The starting design was a nanobody modelled against an HxlR family transcriptional regulator from Devosiaceae, sitting on a patch of helices and adjoining loops. The target sequence may cover only one domain of the protein.

Target: MNTDALRHSNVLPGAVHDRANCPVDTAISVIAGKWKLLLLRPLYLHGPLRYNALLRLASPIAAKELTRNLHELEYAGLVKRRPQDDTNSDAYELTELGKTLEQTFRALGEFGTTYLRSRRAT

Starting nanobody: QVQLVESGGGLVQPRGSLRLSCAASGFTIINYLMSWYRQAPGKEREMVSTIIVSDNSKNYSDSVKGRFTISRDNAKNTVYLHMNSLKPEDTAVYYCNAQNLLGNPWGQGTQVTVSS

This is the structural model for those sequences.
């Protein structure tokens, strides 16, 4: 896969101050969706999880959807399978890149808290 | 109504023990990651311990490892935090949390105070 494909480029044609892709847009494209944050958060909070534990935590997710989302997270380099489980190597854990999401979860949580306070009625 | 109710907090002397309970109603805990968090005055809330109720897999923060034990009782729909060898730095409001796709309810918290 060409990592410099124009539709993924940080460079926009012809702009006076270059409307390069916002890094926030990149982060959203990688972690957006109902399932991805629901899968990433327990991996951050708890540590390595087996496929069936993830399936229960994301219920009523269909197994096909769970598998697809785990593959996408692996492709993005955020999640990996444990290499040493020789009986059922279904445990998933965050990669070093995936662990950098700690500050992202913290910031999203802070915003969510602020947002909920702004909606408070007397 | 989905609800988590913590209990068991109180004032305790250093090196003492307490057991916190988190009783769930309106849902069964089997499909949840159940967690204990704590927040001391002037500090950010931090994770203390987690349990995957379905398989009893447990995790602990480094600050409590070896001193605290999380457990569950599925028949009572309850999660416990058994706290041993308590220190003044364990003083905080302790919150129970449940997480899965459908919801992320929090309890209102129970105060634990370890006298210095």
């Amino acid at each position: 896969m060409n990592t410099d494909a124009l539709r993924h480029s940080n460079v926009l044609p012809g702009a006076v101050h270059d409307r390069a892709n916002c890094p926030v847009d990149t982060a959203i494209s990688v972690i957006a969706g109902k399932w991805k944050l629901l899968l990433l958060r327990p991996l951050y909070l708890h540590g390595p999880l087996r496929y069936n534990a993830l399936l229960r935590l994301a219920s009523p997710i269909a197994a096909k959807e769970l598998t697809r989302n785990l593959h996408e997270l692996e492709y993005a380099g955020l999640v990996k399978r444990r290499p040493q489980d020789d009986t059922n190597s279904d445990a998933y854990e965050l990669t070093e890149l995936g662990k950098t999401l700690e500050q992202t979860f913290r910031a999203l949580g802070e915003f969510g808290t602020t947002y909920l306070r702004s909606r408070r009625a007397t | 109504q989905v609800q988590l109710v913590e209990s068991g907090g109180g004032l305790v002397q250093p090196r003492g023990s307490l057991r916190l309970s988190c009783a769930a109603s309106g849902f069964t805990i089997i499909n949840y990651l159940m967690s204990w968090y704590r927040q001391a005055p002037g500090k950010e809330r931090e994770m203390v311990s987690t349990i995957i109720v379905s398989d009893n897999s447990k995790n602990y923060s480094d600050s409590v490892k070896g001193r605290f034990t999380i457990s569950r009782d599925n028949a009572k729909n309850t999660v416990y935090l058994h706290m041993n060898s308590l220190k003044p730095e364990d003083t905080a409001v302790y919150y129970c949390n449940a997480q899965n796709l459908l919801g992320n309810p929090w309890g209102q918290g129970t105060q634990v105070t370890v006298s210095s």

Residues are numbered sequentially along each chain, without an antibody numbering scheme. All structures and outcomes here came from computational prediction, and none was measured at the bench.

CDR2 surrounded the target's H46: T50 and S57 hydrogen-bonded to it, I52 lay against it, and N59 bonded to its backbone. In CDR1, N31 hydrogen-bonded to target R56, and L33 rested on target P42 and H46. In CDR3, Q99 hydrogen-bonded to target R41, while N100, L101 and L102 covered a largely nonpolar stretch that included target L38, L57 and P60. Framework E44 formed a salt bridge with target R106 but also lay near the like-charged E110. Each variant was built on the running best, initially this design, and compared with it.

S57Y was predicted to diminish binding sharply. The binder's serine had hydrogen-bonded to target H46, and with tyrosine the complex could not be modelled reliably. Tyrosine holds its hydroxyl much farther from the backbone, so it probably could not reproduce that short-range bond.

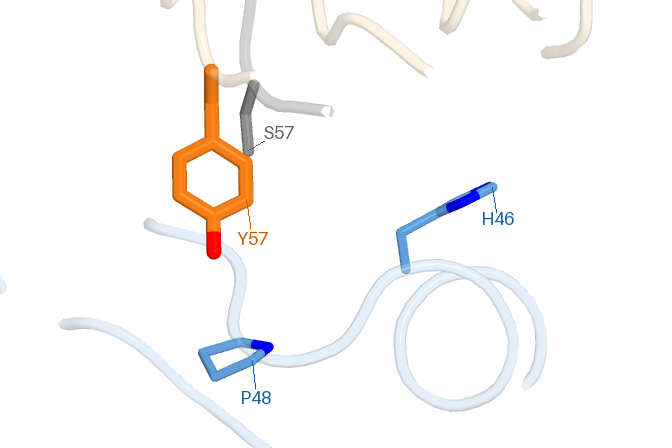
S57Y beside target H46 and P48, with the old side chain in gray, the new one in orange and target residues in blue. Dashes in these pictures mark polar contacts in a single prediction; the description keeps to bonds found in a majority of the models.

With I51L and S57N together, predicted binding was much weaker, and no dependable placement emerged. The binder's I51 had only grazed target H46, whereas S57 had bonded to it. That makes the longer asparagine the likelier cause, though the pair did not separate the two.

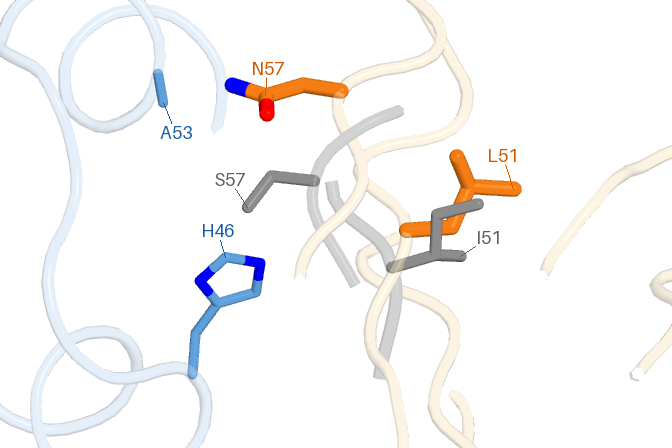
S57N and I51L near target H46 and A53.

The CDR1 pair N31R and Y32F gave weaker predicted binding. N31 had hydrogen-bonded to target R56, and Y32 had only brushed target L57. The variant's position was uncertain, but an arginine facing another arginine could plausibly turn an attraction into a repulsion.

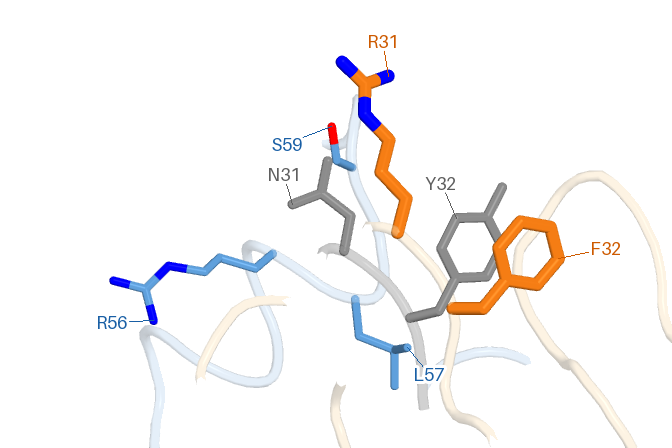
N31R and Y32F with target R56, L57 and S59.

L101Y, in CDR3, was predicted to boost binding and became the running best. Leucine had lain against target W35, L38 and A58. Tyrosine gave up W35, kept the other two and reached target S59 and P60, while its backbone still hydrogen-bonded to that of target L57. The broad ring may have helped by covering the neighbouring loop.

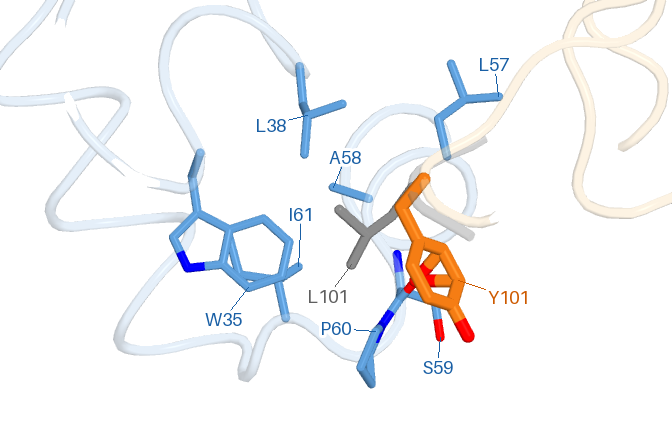
L101Y among target W35, L38, L57, A58, S59, P60 and I61.

Combining N31E with L33Y made predicted binding far weaker and left the binding geometry unresolved. N31 had bonded to target R56, and L33 had rested on target P42. Glutamate might seem a natural partner for arginine, but any benefit could have been masked by its extra length or by the bulky ring at binder position 33.

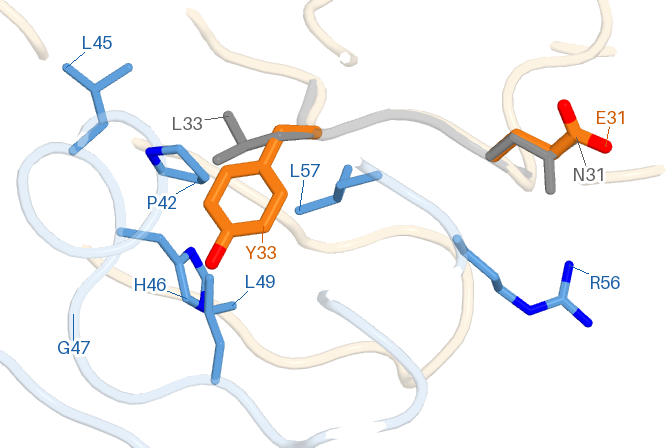
L33Y and N31E laid onto the earlier design's pose, near target P42, L45, H46, G47, L49, R56 and L57.

Predicted binding was weaker with I30F and Y32L. Both original residues had been peripheral; F30 made no consistent contact, and L32 still only skimmed target L57. The larger changes lay elsewhere: binder N31 lost its hydrogen bond to target R56, and Y101 lost its backbone bond to target L57. New contacts from binder T50 and N59 to target L45, and a bond from S54 to target R56, apparently did not compensate.

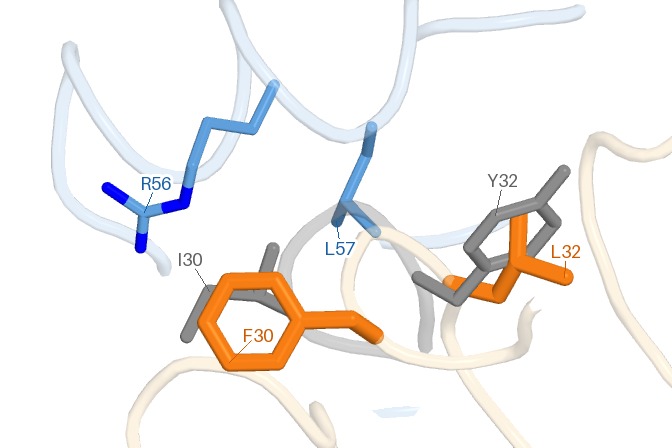
Y32L and I30F near target R56 and L57.

N59E alone was predicted to diminish binding greatly. The binder's asparagine had lain against target H46 and hydrogen-bonded to its backbone, whereas the glutamate variant had no trustworthy placement. An amide can donate a hydrogen bond to a backbone carbonyl and a carboxylate cannot, which may explain the loss.

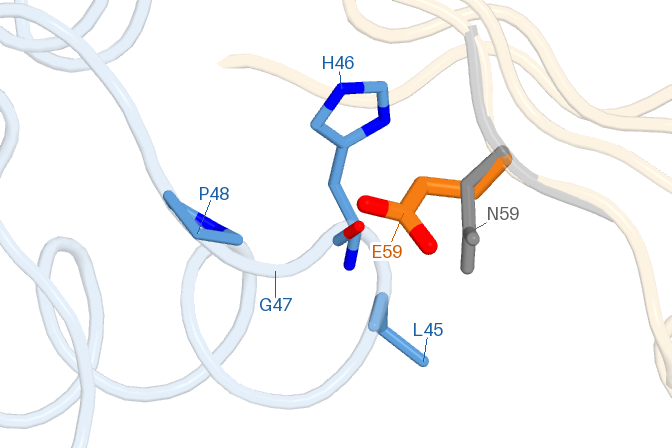
N59E laid onto the earlier design's pose, beside target L45, H46, G47 and P48.

For L33F, predicted binding was again much weaker. Leucine had sat against target P42, and the variant found no well-defined fit. Since phenylalanine is also hydrophobic, size or shape was probably the problem, suggesting that L33Y could have accounted for the earlier paired result.

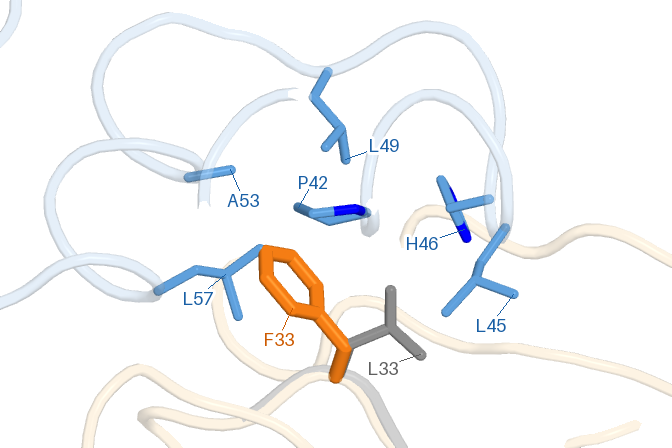
L33F laid onto the earlier design's pose, among target P42, L45, H46, L49, A53 and L57.

Y32Q with I51L was predicted to diminish binding. The new side chains, like the old, made only glancing contact with target L57 and H46, respectively. Elsewhere, binder T50 reached target L45, I52 replaced N100 against target L57, and S54 took over from N31 in hydrogen-bonding to target R56. As with I30F and Y32L, changing peripheral residues seemed to disturb their neighbours.

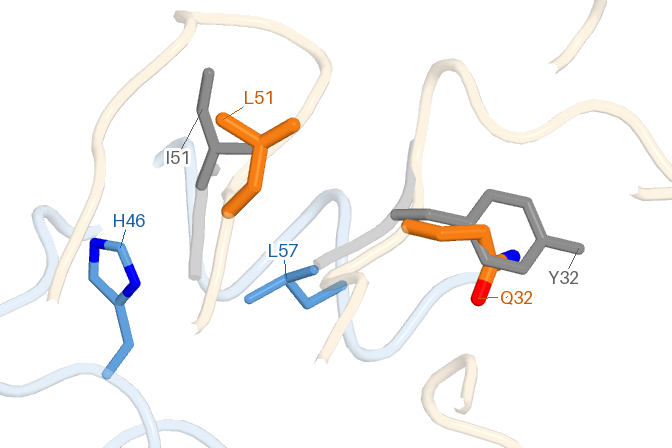
Y32Q and I51L with target H46 and L57.

T50I and K58Q together left predicted binding far weaker, with no credible model of the complex. The binder's T50 had hydrogen-bonded to target H46, which K58 scarcely reached. Isoleucine is branched like threonine but lacks the hydroxyl, so loss of that bond is the more plausible explanation.

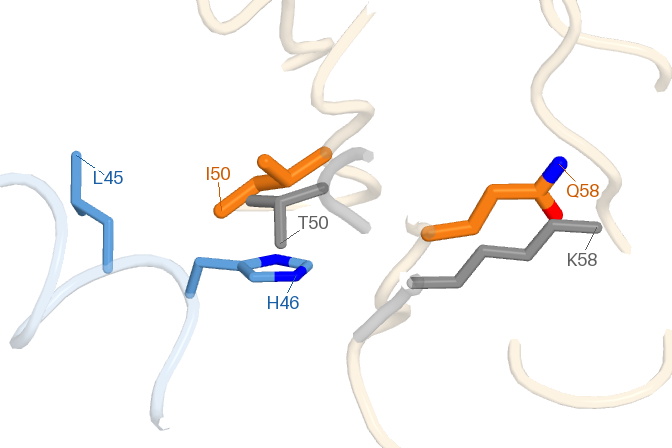
T50I and K58Q beside target L45 and H46.

With Q99E and Y101F, predicted binding was stronger, and this variant became the running best. Glutamate stayed against target R41 and replaced glutamine's hydrogen bond with a salt bridge. Phenylalanine left target S59 and P60 for W35, L39, L57 and I61, nonpolar company suited to a ring without a hydroxyl, and kept L38, A58 and the backbone bond. Binder L102 settled against target P60, and N59 moved its hydrogen bond from the backbone of target H46 to that of L45. Either substitution, or both, could have supplied the gain.

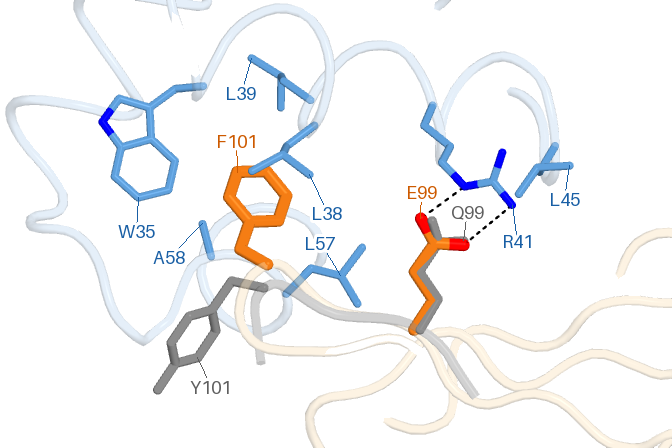
Y101F and Q99E with target W35, L38, L39, R41, L45, L57 and A58.

A variant carrying I52A, S57D and F101Y was predicted to diminish binding severely and could not be placed with confidence. Alanine removed most of the side chain that had covered target H46 and L49, and aspartate replaced the serine bonded to H46. Tyrosine had been accommodated at binder position 101 before, so the CDR2 changes were the stronger suspects.

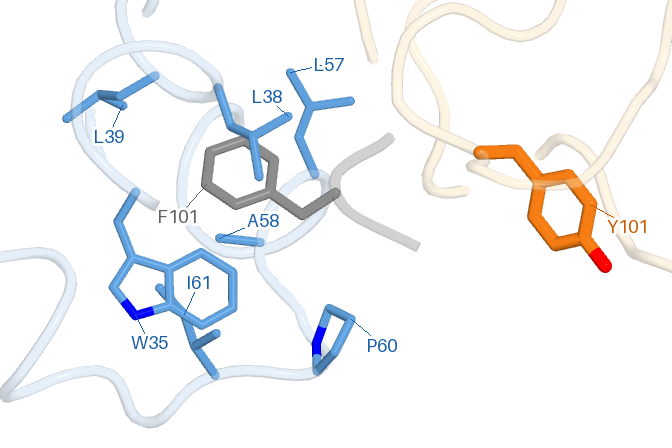
F101Y laid onto the earlier design's pose, among target W35, L38, L39, L57, A58, P60 and I61.

Predicted binding was much weaker for E99Q with N100L, and the arrangement of the chains was uncertain. Restoring glutamine removed the charge that paired with target R41, but earlier designs had fitted with glutamine there. This casts suspicion on replacing N100, which had lain against target L57. The contacts do not explain why leucine would be unwelcome beside another leucine.

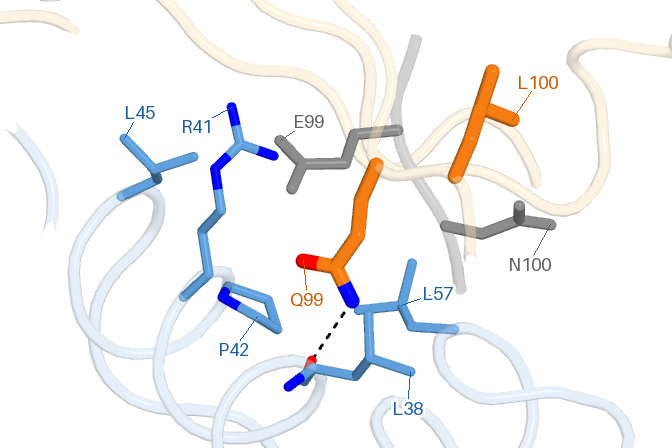
E99Q and N100L near target L38, R41, P42, L45 and L57.

L33K paired with F101L also gave far weaker predicted binding and no reliable fit. Lysine introduced a charge where the binder's leucine had rested on target P42 and H46, a potentially costly place to bury one. F101L shrank the side chain in the patch around target L38, but merely restored the starting residue, so L33K probably mattered more.

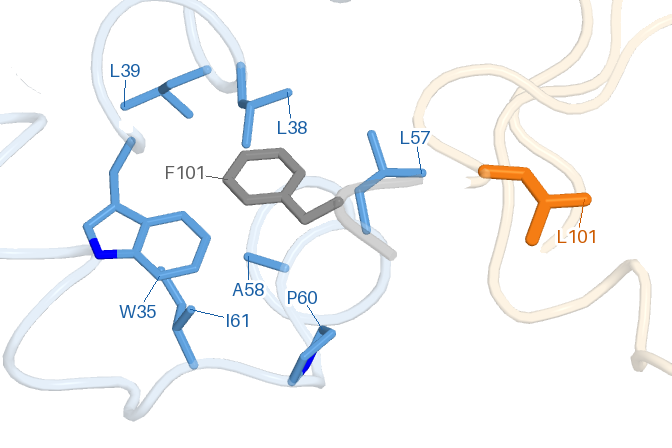
F101L laid onto the earlier design's pose, among target W35, L38, L39, L57, A58, P60 and I61.

N31Y, K58R and L102F together were predicted to diminish binding substantially. They replaced the amide bonded to target R56, a lysine at the fringe of target H46 and the leucine against target P60. Either new ring might have crowded the interface, but without a settled structure the cause remained open.

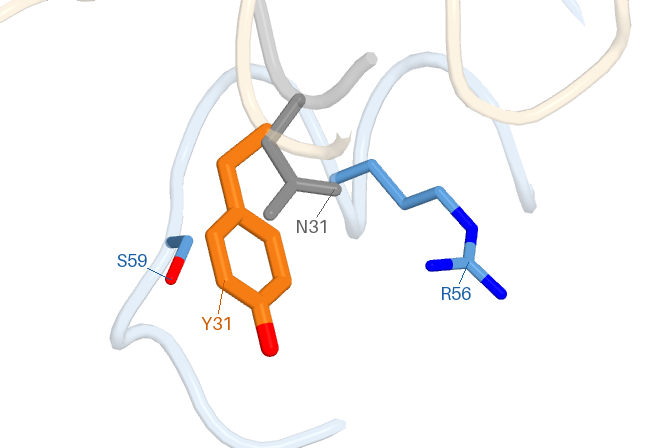
N31Y near target R56 and S59.

When L33F was combined with N59D, predicted binding was far weaker and the placement unresolved. L33F had already had this effect alone, against the surface around target P42 and H46. Aspartate kept asparagine's size but lacked its donor group, here engaged with the backbone of target L45, so it may have added to the loss.

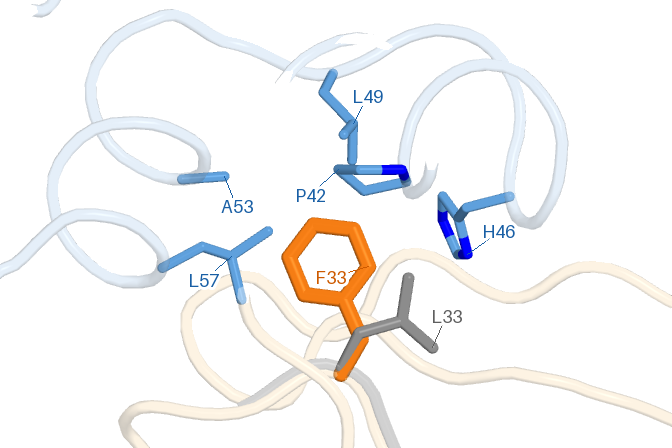
L33F laid onto the earlier design's pose, among target P42, H46, L49, A53 and L57.

N31I by itself was predicted to diminish binding steeply, leaving no convincing complex. Isoleucine's side chain cannot make the hydrogen bond that asparagine had made to target R56. Together with the arginine, glutamate and tyrosine variants, this suggested a preference for a compact, neutral, polar residue.

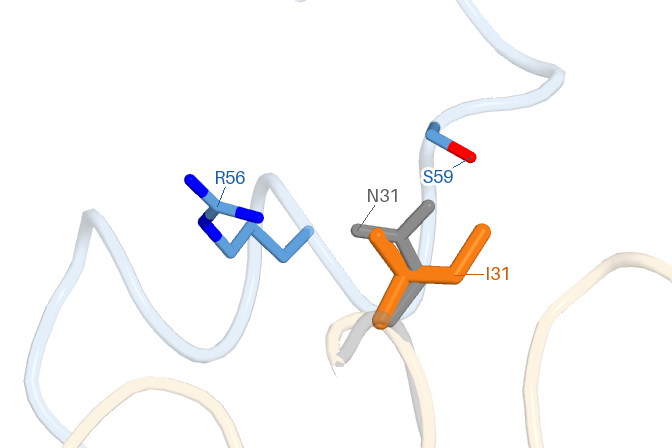
N31I near target R56 and S59.

T50S, F101S and L102T together were predicted to boost binding, giving a new running best. S50 preserved threonine's hydrogen bond to target H46. S101 gave up much of the ring's hydrophobic contact, but kept target L38, A58 and the backbone bond to L57, and added a hydrogen bond to the backbone of target S59. T102 left target P60 and only brushed S59. Elsewhere, binder S57 gained a backbone hydrogen bond to target H46, while L33 lost target P42 and N59 lost its bond to target L45. The new hydrogen bonds may have outweighed these losses, though no single substitution could be credited.

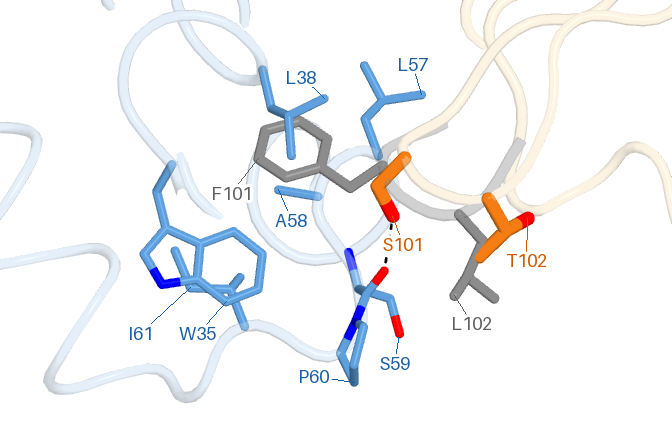
F101S and L102T with target W35, L38, L57, A58, S59, P60 and I61.

That variant was the best overall, with a confidently modelled interface and far stronger predicted binding than the starting design. Its net substitutions were T50S, Q99E, L101S and L102T.

Final nanobody: QVQLVESGGGLVQPRGSLRLSCAASGFTIINYLMSWYRQAPGKEREMVSSIIVSDNSKNYSDSVKGRFTISRDNAKNTVYLHMNSLKPEDTAVYYCNAENSTGNPWGQGTQVTVSS

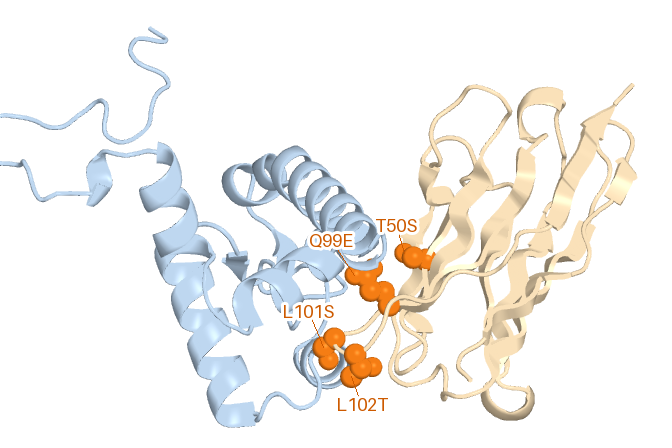
The whole final complex, with the target in pale blue, the binder in pale orange and side chains that differ from the start as orange spheres.

Against this target, the predictions favored a close fit around its H46: small hydroxyl side chains at binder positions 50 and 57, isoleucine at 52, asparagine at 59 and leucine at 33. They also favored N31 facing target R56. The best design paired E99 with target R41, kept N100 against target L57 and retained the framework salt bridge from E44 to target R106, although none of these was tested alone. Binder position 101 was the most adaptable. Tyrosine, phenylalanine and serine each appeared in a variant with stronger predicted binding, always touching target L38 and A58 and keeping the backbone bond to target L57.

The predictions disfavored aromatic rings at binder positions 33 and 57, an acid at 59 and a nonpolar residue at 31. Evidence from combined substitutions also argued against a charge at 33, losing the hydroxyl at 50, and altering the peripheral residues at 30, 32 and 51, where changes came with the loss of the hydrogen bond between the binder's N31 and the target's R56.